# Shaping a minibinder for a NusG family protein

Our target is a transcription termination/antitermination NusG family protein from Collinsella aerofaciens, possibly a single domain of it.

Target sequence: MLVWYVIQVINGREDVVRERIERMVPADAMQELFYPQYQTEIKVHGEWVNTTKPLFPGYLICDTADPRTVQQYLLRMDDFARVLSQDGQFVPLAKEEAQLIGSFTHRGGPRSAHERGPKRR

Starting binder, 65 residues: MSNNKIKSPKLALKLFKLQIKVSAKILLIKGKITPEEYQEYIDIATELFEKGDVEGMEELFKKLQ

Computed backbone of the complex, before any changes:
């Protein structure tokens, strides 16, 4: 499913707020939530070192069929977080934009947000 | 923060193109740029990408920050 919405958060608080959103929003309201990163190499003291950098500081990506419900939960949080909207409408990323982000993003590791337990509803 | 010295120029071009497209879209949704300005950013990024101009792409992305 490639219906991704952008969630604005405060720059520098992306991981903390992502974890709080994952706890607040029911799993059936949100298929995936992630802070898009890419891997690159930087040269440190003459040696190339692998590093991970954010694609879009201050923004999370949310895979949801129901951005209104997601936004309602965000409004209950003390942290600043909002699903981007224009003229009162939540605006998803275009399919092409989402596919490009997906091709660059490393979402693996222990913080994969898209997880369904067999008994969760 | 640090220089993003990506070894492959082709990969750097693709990365900046992605960053420009999505960042311009975010500004458009937020009402910070017009649809005409959004399209102009996309057109300039496409031209710079076709030229292989990594430095120009980086400069364009900086304008969108």
């Amino acid at each position: 499913m490639l219906v991704w919405y952008v969630i604005q958060v405060i720059n520098g608080r992306e991981d903390v707020v992502r974890e709080r959103i994952e706890r607040m929003v029911p799993a059936d309201a949100m298929q995936e939530l992630f802070y898009p990163q890419y891997q690159t190499e930087i040269k440190v003291h003459g040696e190339w070192v692998n590093t991970t950098k954010p694609l879009f500081p201050g923004y999370l990506i949310c895979d949801t069929a129901d951005p209104r419900t997601v936004q309602q939960y965000l409004l209950r949080m003390d942290d600043f977080a909002r699903v981007l909207s224009q003229d009162g409408q939540f605006v998803p990323l275009a399919k092409e934009e989402a596919q490009l982000i997906g091709s660059f993003t490393h979402r693996g590791g222990p913080r994969s947000a898209h997880e369904r337990g067999p008994k969760r509803r | 923060m640090s220089n993003n010295k990506i070894k492959s120029p082709k990969l750097a071009l693709k990365l900046f193109k992605l960053q420009i497209k999505v960042s311009a879209k975010i500004l458009l949704i937020k009402g910070k740029i017009t649809p005409e300005e959004y399209q102009e950013y996309i057109d300039i990024a496409t031209e710079l990408f076709e030229k292989g101009d990594v430095e120009g792409m980086e400069e364009l992305f900086k304008k969108l920050q």

Let's look at the site. The binder lays its first helix across a largely hydrophobic stretch of the target, running from Tyr38 and Phe104, past Phe56 and Tyr59, to Leu84 and Val91, with acidic Glu41 and Glu97 alongside. All the structures, and every verdict on whether binding rises, falls or holds, are computed rather than measured. Each trial modifies the best design so far, which we'll call the template.

## Trial 1: V22A

We begin with V22A, in the binder's first helix, where Val22 rests against the target's Phe56, Glu97 and Ile101. Predicted binding strength for the variant seems far lower than for the template. No reliable bound arrangement emerges. Alanine lacks valine's methyl branches, so it probably leaves a hollow in the middle of the interface. We keep valine.

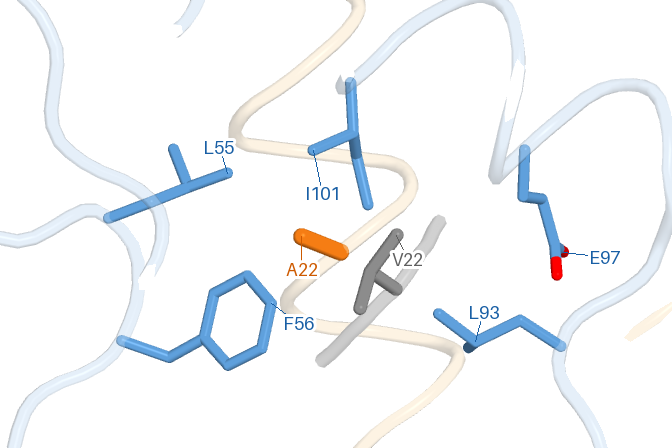
V22A near Phe56, Glu97 and Ile101, with the old side chain gray, the new one orange and target residues blue. Throughout, dashed lines are the polar contacts of just the one model drawn; the text counts only contacts that most of the models share.

## Trial 2: K7I, V22F and L28S

Now take K7I, V22F and L28S together. Lys7, in the binder's opening loop, forms a salt bridge with target Glu41 and lies against Trp48. Val22 sits as before, and Leu28's backbone hydrogen-bonds to target Gln86.

Judged against the template, the variant's modelled hold is looser. Ile7 only grazes Tyr38 and Thr40, Ser28 only brushes Gln86, and Phe22 meets Val6, Phe56 and Tyr59. The lost charge pair or the bulky ring could be responsible, and we adopt none of these mutations.

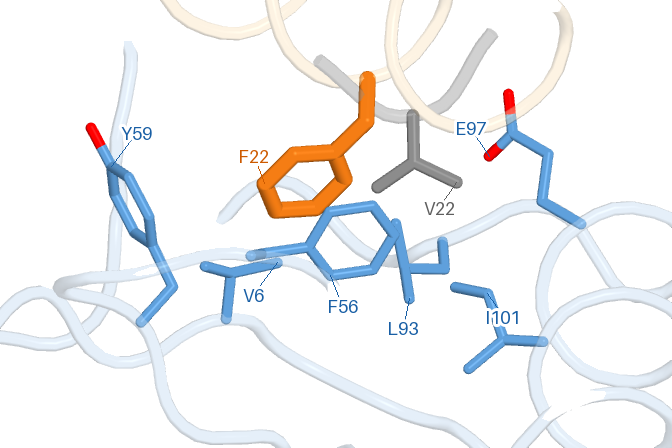
V22F with target Val6, Phe56, Tyr59, Glu97 and Ile101.

## Trial 3: L18W

L18W enlarges a first-helix leucine that nestles among the target's Leu55, Phe56, Leu100, Ile101 and Phe104. Versus the template, this variant is predicted to be much the weaker binder. It yields no trustworthy complex. Tryptophan suits greasy surroundings, but its rigid double ring is probably too large for this space. Leucine stays.

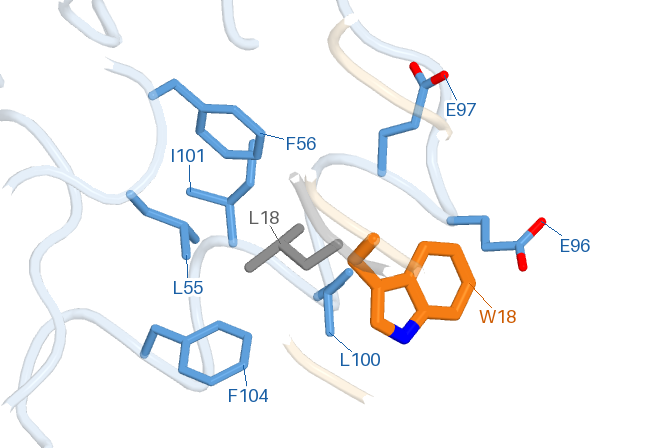
L18W among target Leu55, Phe56, Leu100, Ile101 and Phe104.

## Trial 4: K30Q

At the far end of that helix, K30Q replaces a lysine that hydrogen-bonds to target Tyr59 and leans on Leu84. For the binder carrying K30Q, the computed association is favored over the template.

Gln30 keeps Leu84 and hydrogen-bonds to Gln8 instead. The whole binder shifts, bringing its Lys5 against target Gln39, Thr40 and Glu41, while its Leu18 leaves Leu55 and Phe56. A neutral amide may suit this partly hydrophobic spot better than a charge, though the repositioning could also contribute. This becomes our template.

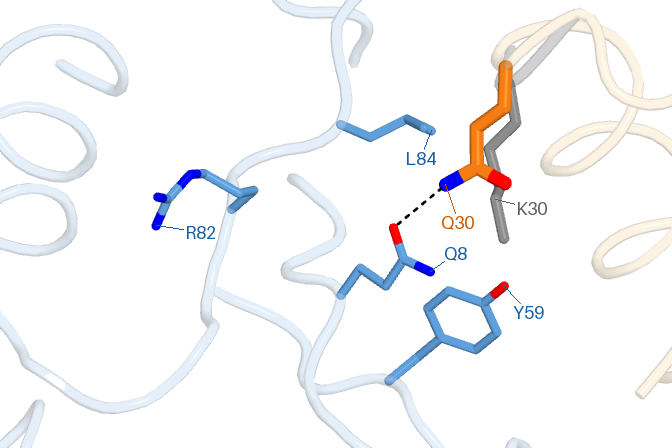
K30Q with target Gln8, Tyr59, Arg82 and Leu84.

## Trial 5: N4L

N4L takes us to the opening loop, where Asn4 only skims the target's Gln39, Ser103 and Phe104. Predicted binding strength seems level with the template. Leu4 settles against Ser103 and Phe104, and binder Asn3 reaches His106. Perhaps contacts from a flexible end are worth little. The template stands.

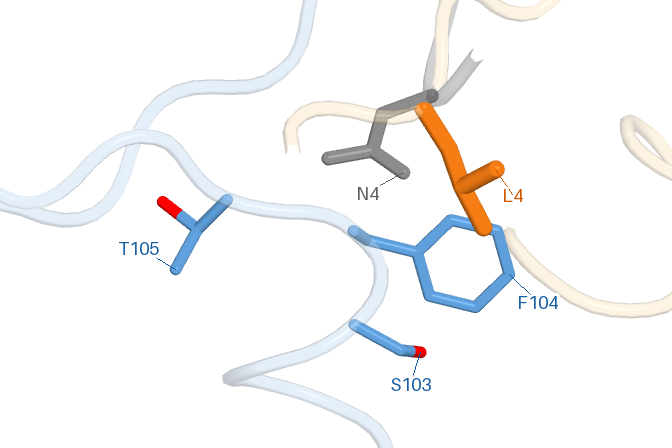
N4L beside target Ser103, Phe104 and Thr105.

## Trial 6: L15Y, S23M and I29L

Next come L15Y, S23M and I29L, all along the first helix. Leu15 contacts the target's Tyr38, Leu55 and Phe104; Ser23 hardly reaches Phe56; and Ile29 sits against Leu84, Gln86 and Val91.

Judged against the template, the predicted hold is far looser. Met23 gains Phe56 and Tyr59, but Tyr15 loses Leu55, Leu29 loses Leu84, and binder Lys5 slips off the target's Gln39 to Glu41. The changed shape at 15 or 29 may spoil the fit, but we can't separate the effects. Nothing carries forward.

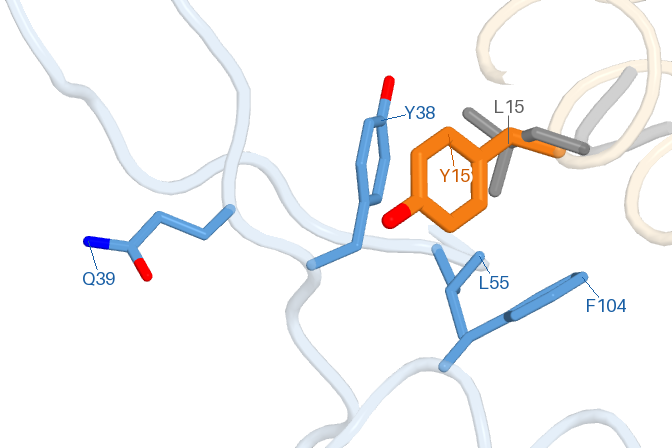
L15Y with target Tyr38, Gln39, Leu55 and Phe104.

## Trial 7: N4D, L18A and Q30P

Consider N4D, L18A and Q30P. Asn4 is the lightly engaged loop residue, Leu18 now contacts target Leu100, Ile101 and Phe104, and Gln30 hydrogen-bonds to Gln8 while touching Leu84. Versus the template, this variant is probably about as good a binder, by prediction.

Asp4 makes no lasting contact, Ala18 retains Leu100 and Phe104, and Pro30 just grazes Ser85. The binder shifts, placing its Lys21 against Leu100, Val22 against Ile101 and Ile29 against Ser85. That may compensate for the losses, so we can't assume each mutation is harmless alone. We keep the template.

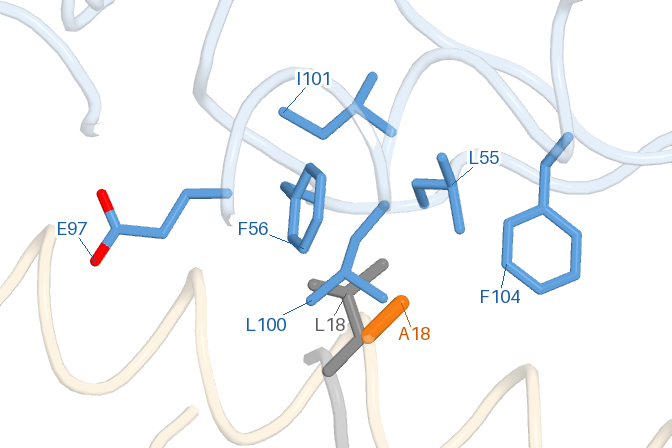
L18A with target Leu100, Ile101, Phe104 and their neighbors.

## Trial 8: I29G

I29G removes the side chain that lies against the target's Leu84, Gln86 and Val91. For this binder, the modelled association is strongly disfavored relative to the template. Gly29 makes only glancing contacts, and neighboring Gln30 loses target Leu84 too. Glycine likely costs both hydrophobic burial and helix stability. Isoleucine remains.

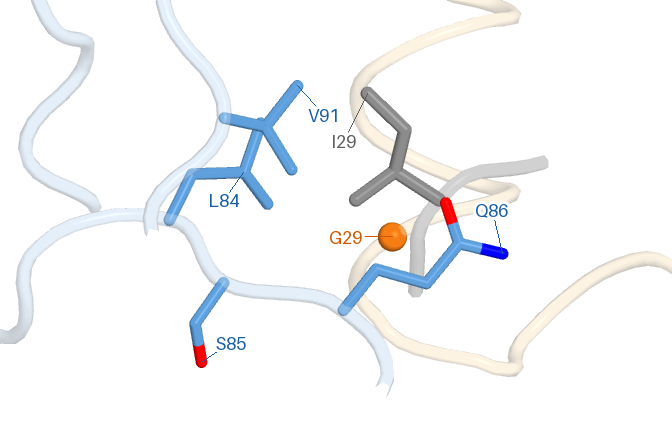
I29G with target Leu84, Ser85, Gln86 and Val91.

## Trial 9: K5R, V22I and L28E

Here we have K5R, V22I and L28E. Lys5 runs along target Gln39 to Glu41, forming a salt bridge with Glu41 and a hydrogen bond with Asn50. Val22 contacts Phe56 and Glu97, and Leu28 now scarcely meets Gln86. Predicted binding strength seems lower than for the template.

Arg5 keeps the salt bridge, reaches Trp48 and makes backbone hydrogen bonds with Thr40 and Glu41. Ile22 adds Leu93, and Glu28 stays marginal. However, binder Ile6 loses its backbone bonds to Gln39 and Thr40 and its contact with Phe104. The rearranged loop may cost more than it gains, though no single mutation can be blamed. We drop all three.

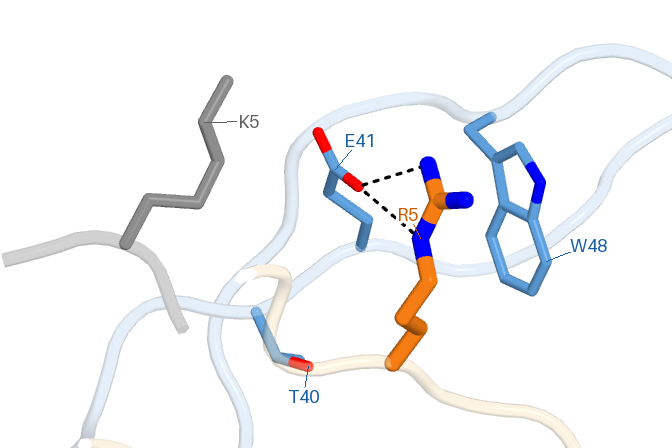
K5R with target Thr40, Glu41 and Trp48, the old binder superimposed on the new pose.

## Trial 10: L11F, V22K and Q65Y

This trial combines L11F, V22K and Q65Y. Leu11, in the first helix, brushes target Phe104; Val22 rests on Phe56 and Glu97; and the terminal Gln65 brushes Pro57.

Judged against the template, the computed hold is much looser, and no dependable pose is found. Lys22 is a plausible suspect, since it puts a long, charged chain against Phe56, even with Glu97 nearby. The other mutations could contribute, and the template stands.

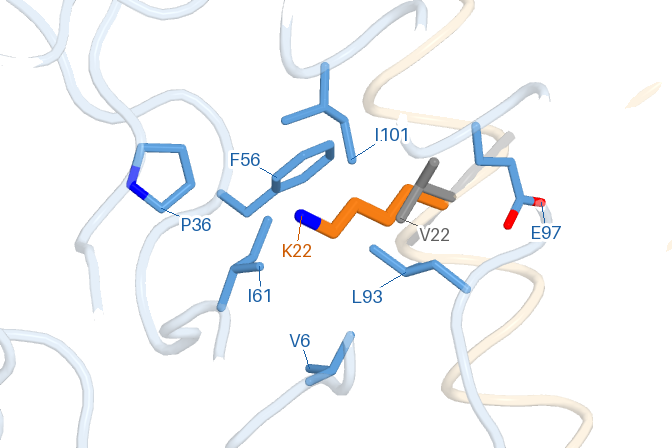
V22K near target Phe56, Leu93, Glu97 and Ile101, the variant superimposed on the earlier design's pose.

## Trial 11: N3P, S23M and F61W

Now try N3P, S23M and F61W. Asn3, in the opening loop, has no stable partner. Ser23 skims target Phe56, and Phe61, in the third helix, skims Leu55 and Pro57. Versus the template, the variant is predicted to be the stronger binder.

Pro3 remains unengaged, but Met23 lies against Phe56 and Tyr59, Trp61 rests on Pro57, and binder Gln30 adds a hydrogen bond to Tyr59. The larger side chains plausibly cover hydrophobic surface their predecessors hardly reached, although this trial can't divide the credit. All three mutations enter the template.

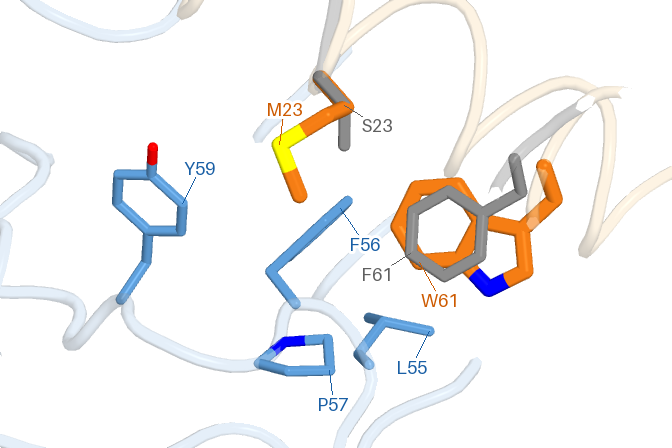
F61W and S23M with target Leu55, Phe56, Pro57 and Tyr59.

## Trial 12: N4L

We revisit N4L on the new template, where Asn4 lies against target Phe104. For this binder, the predicted association is on par with the template. Leu4 contacts Ser103 and Phe104 and forms a backbone hydrogen bond with Ser103, while binder Pro3 reaches Thr105 and His106. The contacts don't explain why nothing is gained. We keep asparagine.

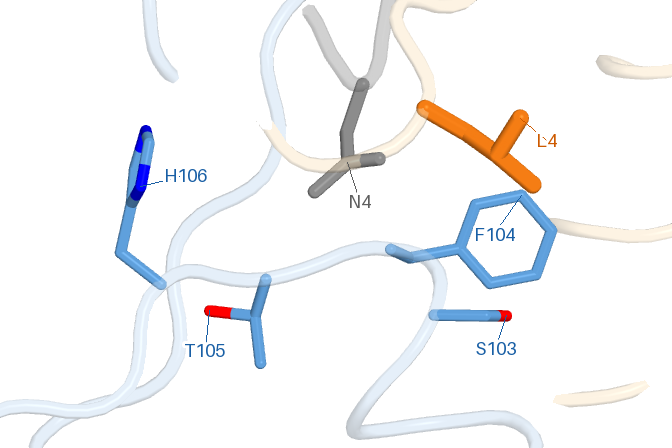
N4L with target Ser103, Phe104, Thr105 and His106.

## Trial 13: I29V

I29V trims one carbon from the side chain facing the target's Leu84, Gln86 and Val91. Computed binding strength seems level with the template. Val29 keeps the same partners, suggesting that a smaller branched hydrophobe covers this patch adequately, where glycine could not. With no clear gain, isoleucine stays.

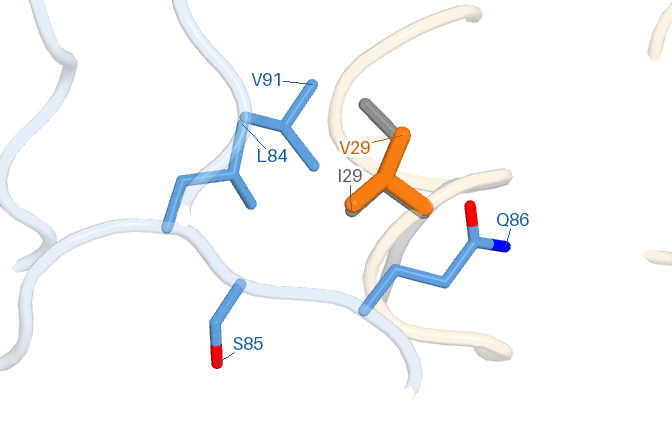
I29V with target Leu84, Ser85, Gln86 and Val91.

## Trial 14: M23S

M23S restores serine where methionine lies against target Phe56 and Tyr59. Judged against the template, the modelled hold is looser. Ser23 loses Tyr59 and only grazes Phe56.

This isolates methionine's contribution, which probably comes from its flexible, sulfur-containing chain fitting against the aromatic rings. It also suggests that trial 6 suffered from its other mutations. We keep Met23.

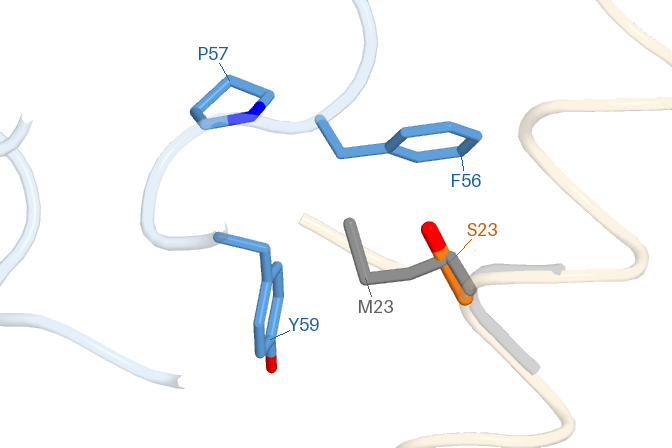
M23S with target Phe56, Pro57 and Tyr59.

## Trial 15: K14D

K14D reverses the charge of a first-helix residue that makes only passing contact with target Phe104. Versus the template, the variant is expected to be an equally good binder. Asp14 is just as peripheral, and with no charged partner engaged, the sign probably matters little. The template is unchanged.

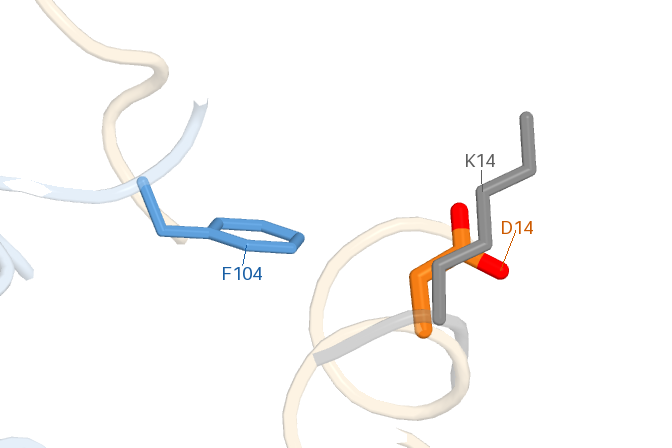
K14D beside target Phe104.

## Trial 16: K25I

K25I places a hydrophobe where the first helix's Lys25 forms a salt bridge with target Glu97. For this binder, the predicted association is strongly disfavored relative to the template.

Ile25 sits against Glu97 but cannot balance its charge, and binder Lys21 takes over the salt bridge. Meanwhile Gln19 loses its packing against target Leu55, Ile29 loses Gln86, and Gln30 loses its bond to Tyr59. Lys25 likely helps position the whole helix, so we keep it.

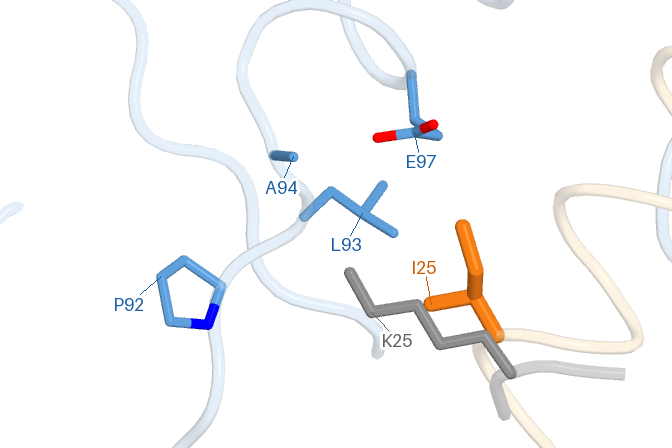
K25I with target Pro92, Leu93, Ala94 and Glu97.

## What this target wants

The best design overall comes from trial 11. It carries N3P, S23M, K30Q and F61W, and is predicted to bind better than the start, with a confidently modelled interface.

Final sequence: MSPNKIKSPKLALKLFKLQIKVMAKILLIQGKITPEEYQEYIDIATELFEKGDVEGMEELWKKLQ

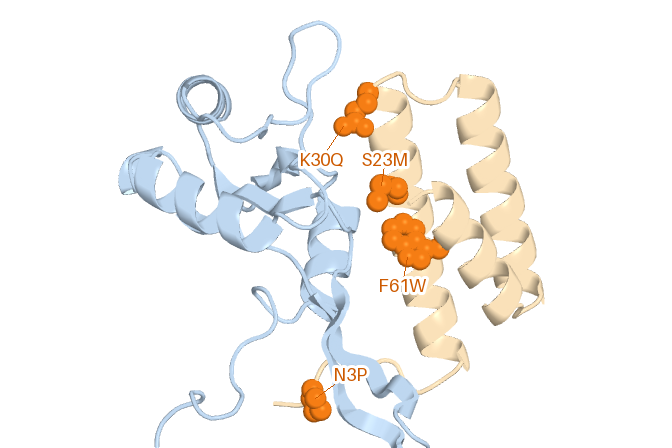
The final complex, target pale blue and binder pale orange, with side chains that differ from the start as orange spheres.

So what do the predictions favor? They favor a first helix with well-fitted hydrophobes: valine at binder position 22 against target Phe56, methionine at 23 against Phe56 and Tyr59, and isoleucine or valine at 29 against Leu84 and Val91. Leu15 and Leu18 cover target Phe104, while Ile26, never varied, covers Val6, Tyr59 and Leu84.

Among polar residues, they favor lysine at 25 for target Glu97, and glutamine over lysine at 30, beside Gln8 and Tyr59. The binder's opening loop also holds Gln39 through Ile6's backbone and Glu41 through Lys7. Its Trp61 rests on Pro57, though that benefit was never isolated. Positions 4 and 14 look tolerant, with little to gain from the mutations tried.

The predictions argue against tryptophan at 18, alanine at 22, serine at 23, isoleucine at 25 and glycine at 29. Larger residues at 22 also fared worse, though only ever alongside other mutations. Aim to match each side chain's size to its patch of the target, and preserve the charge pair between Lys25 and Glu97.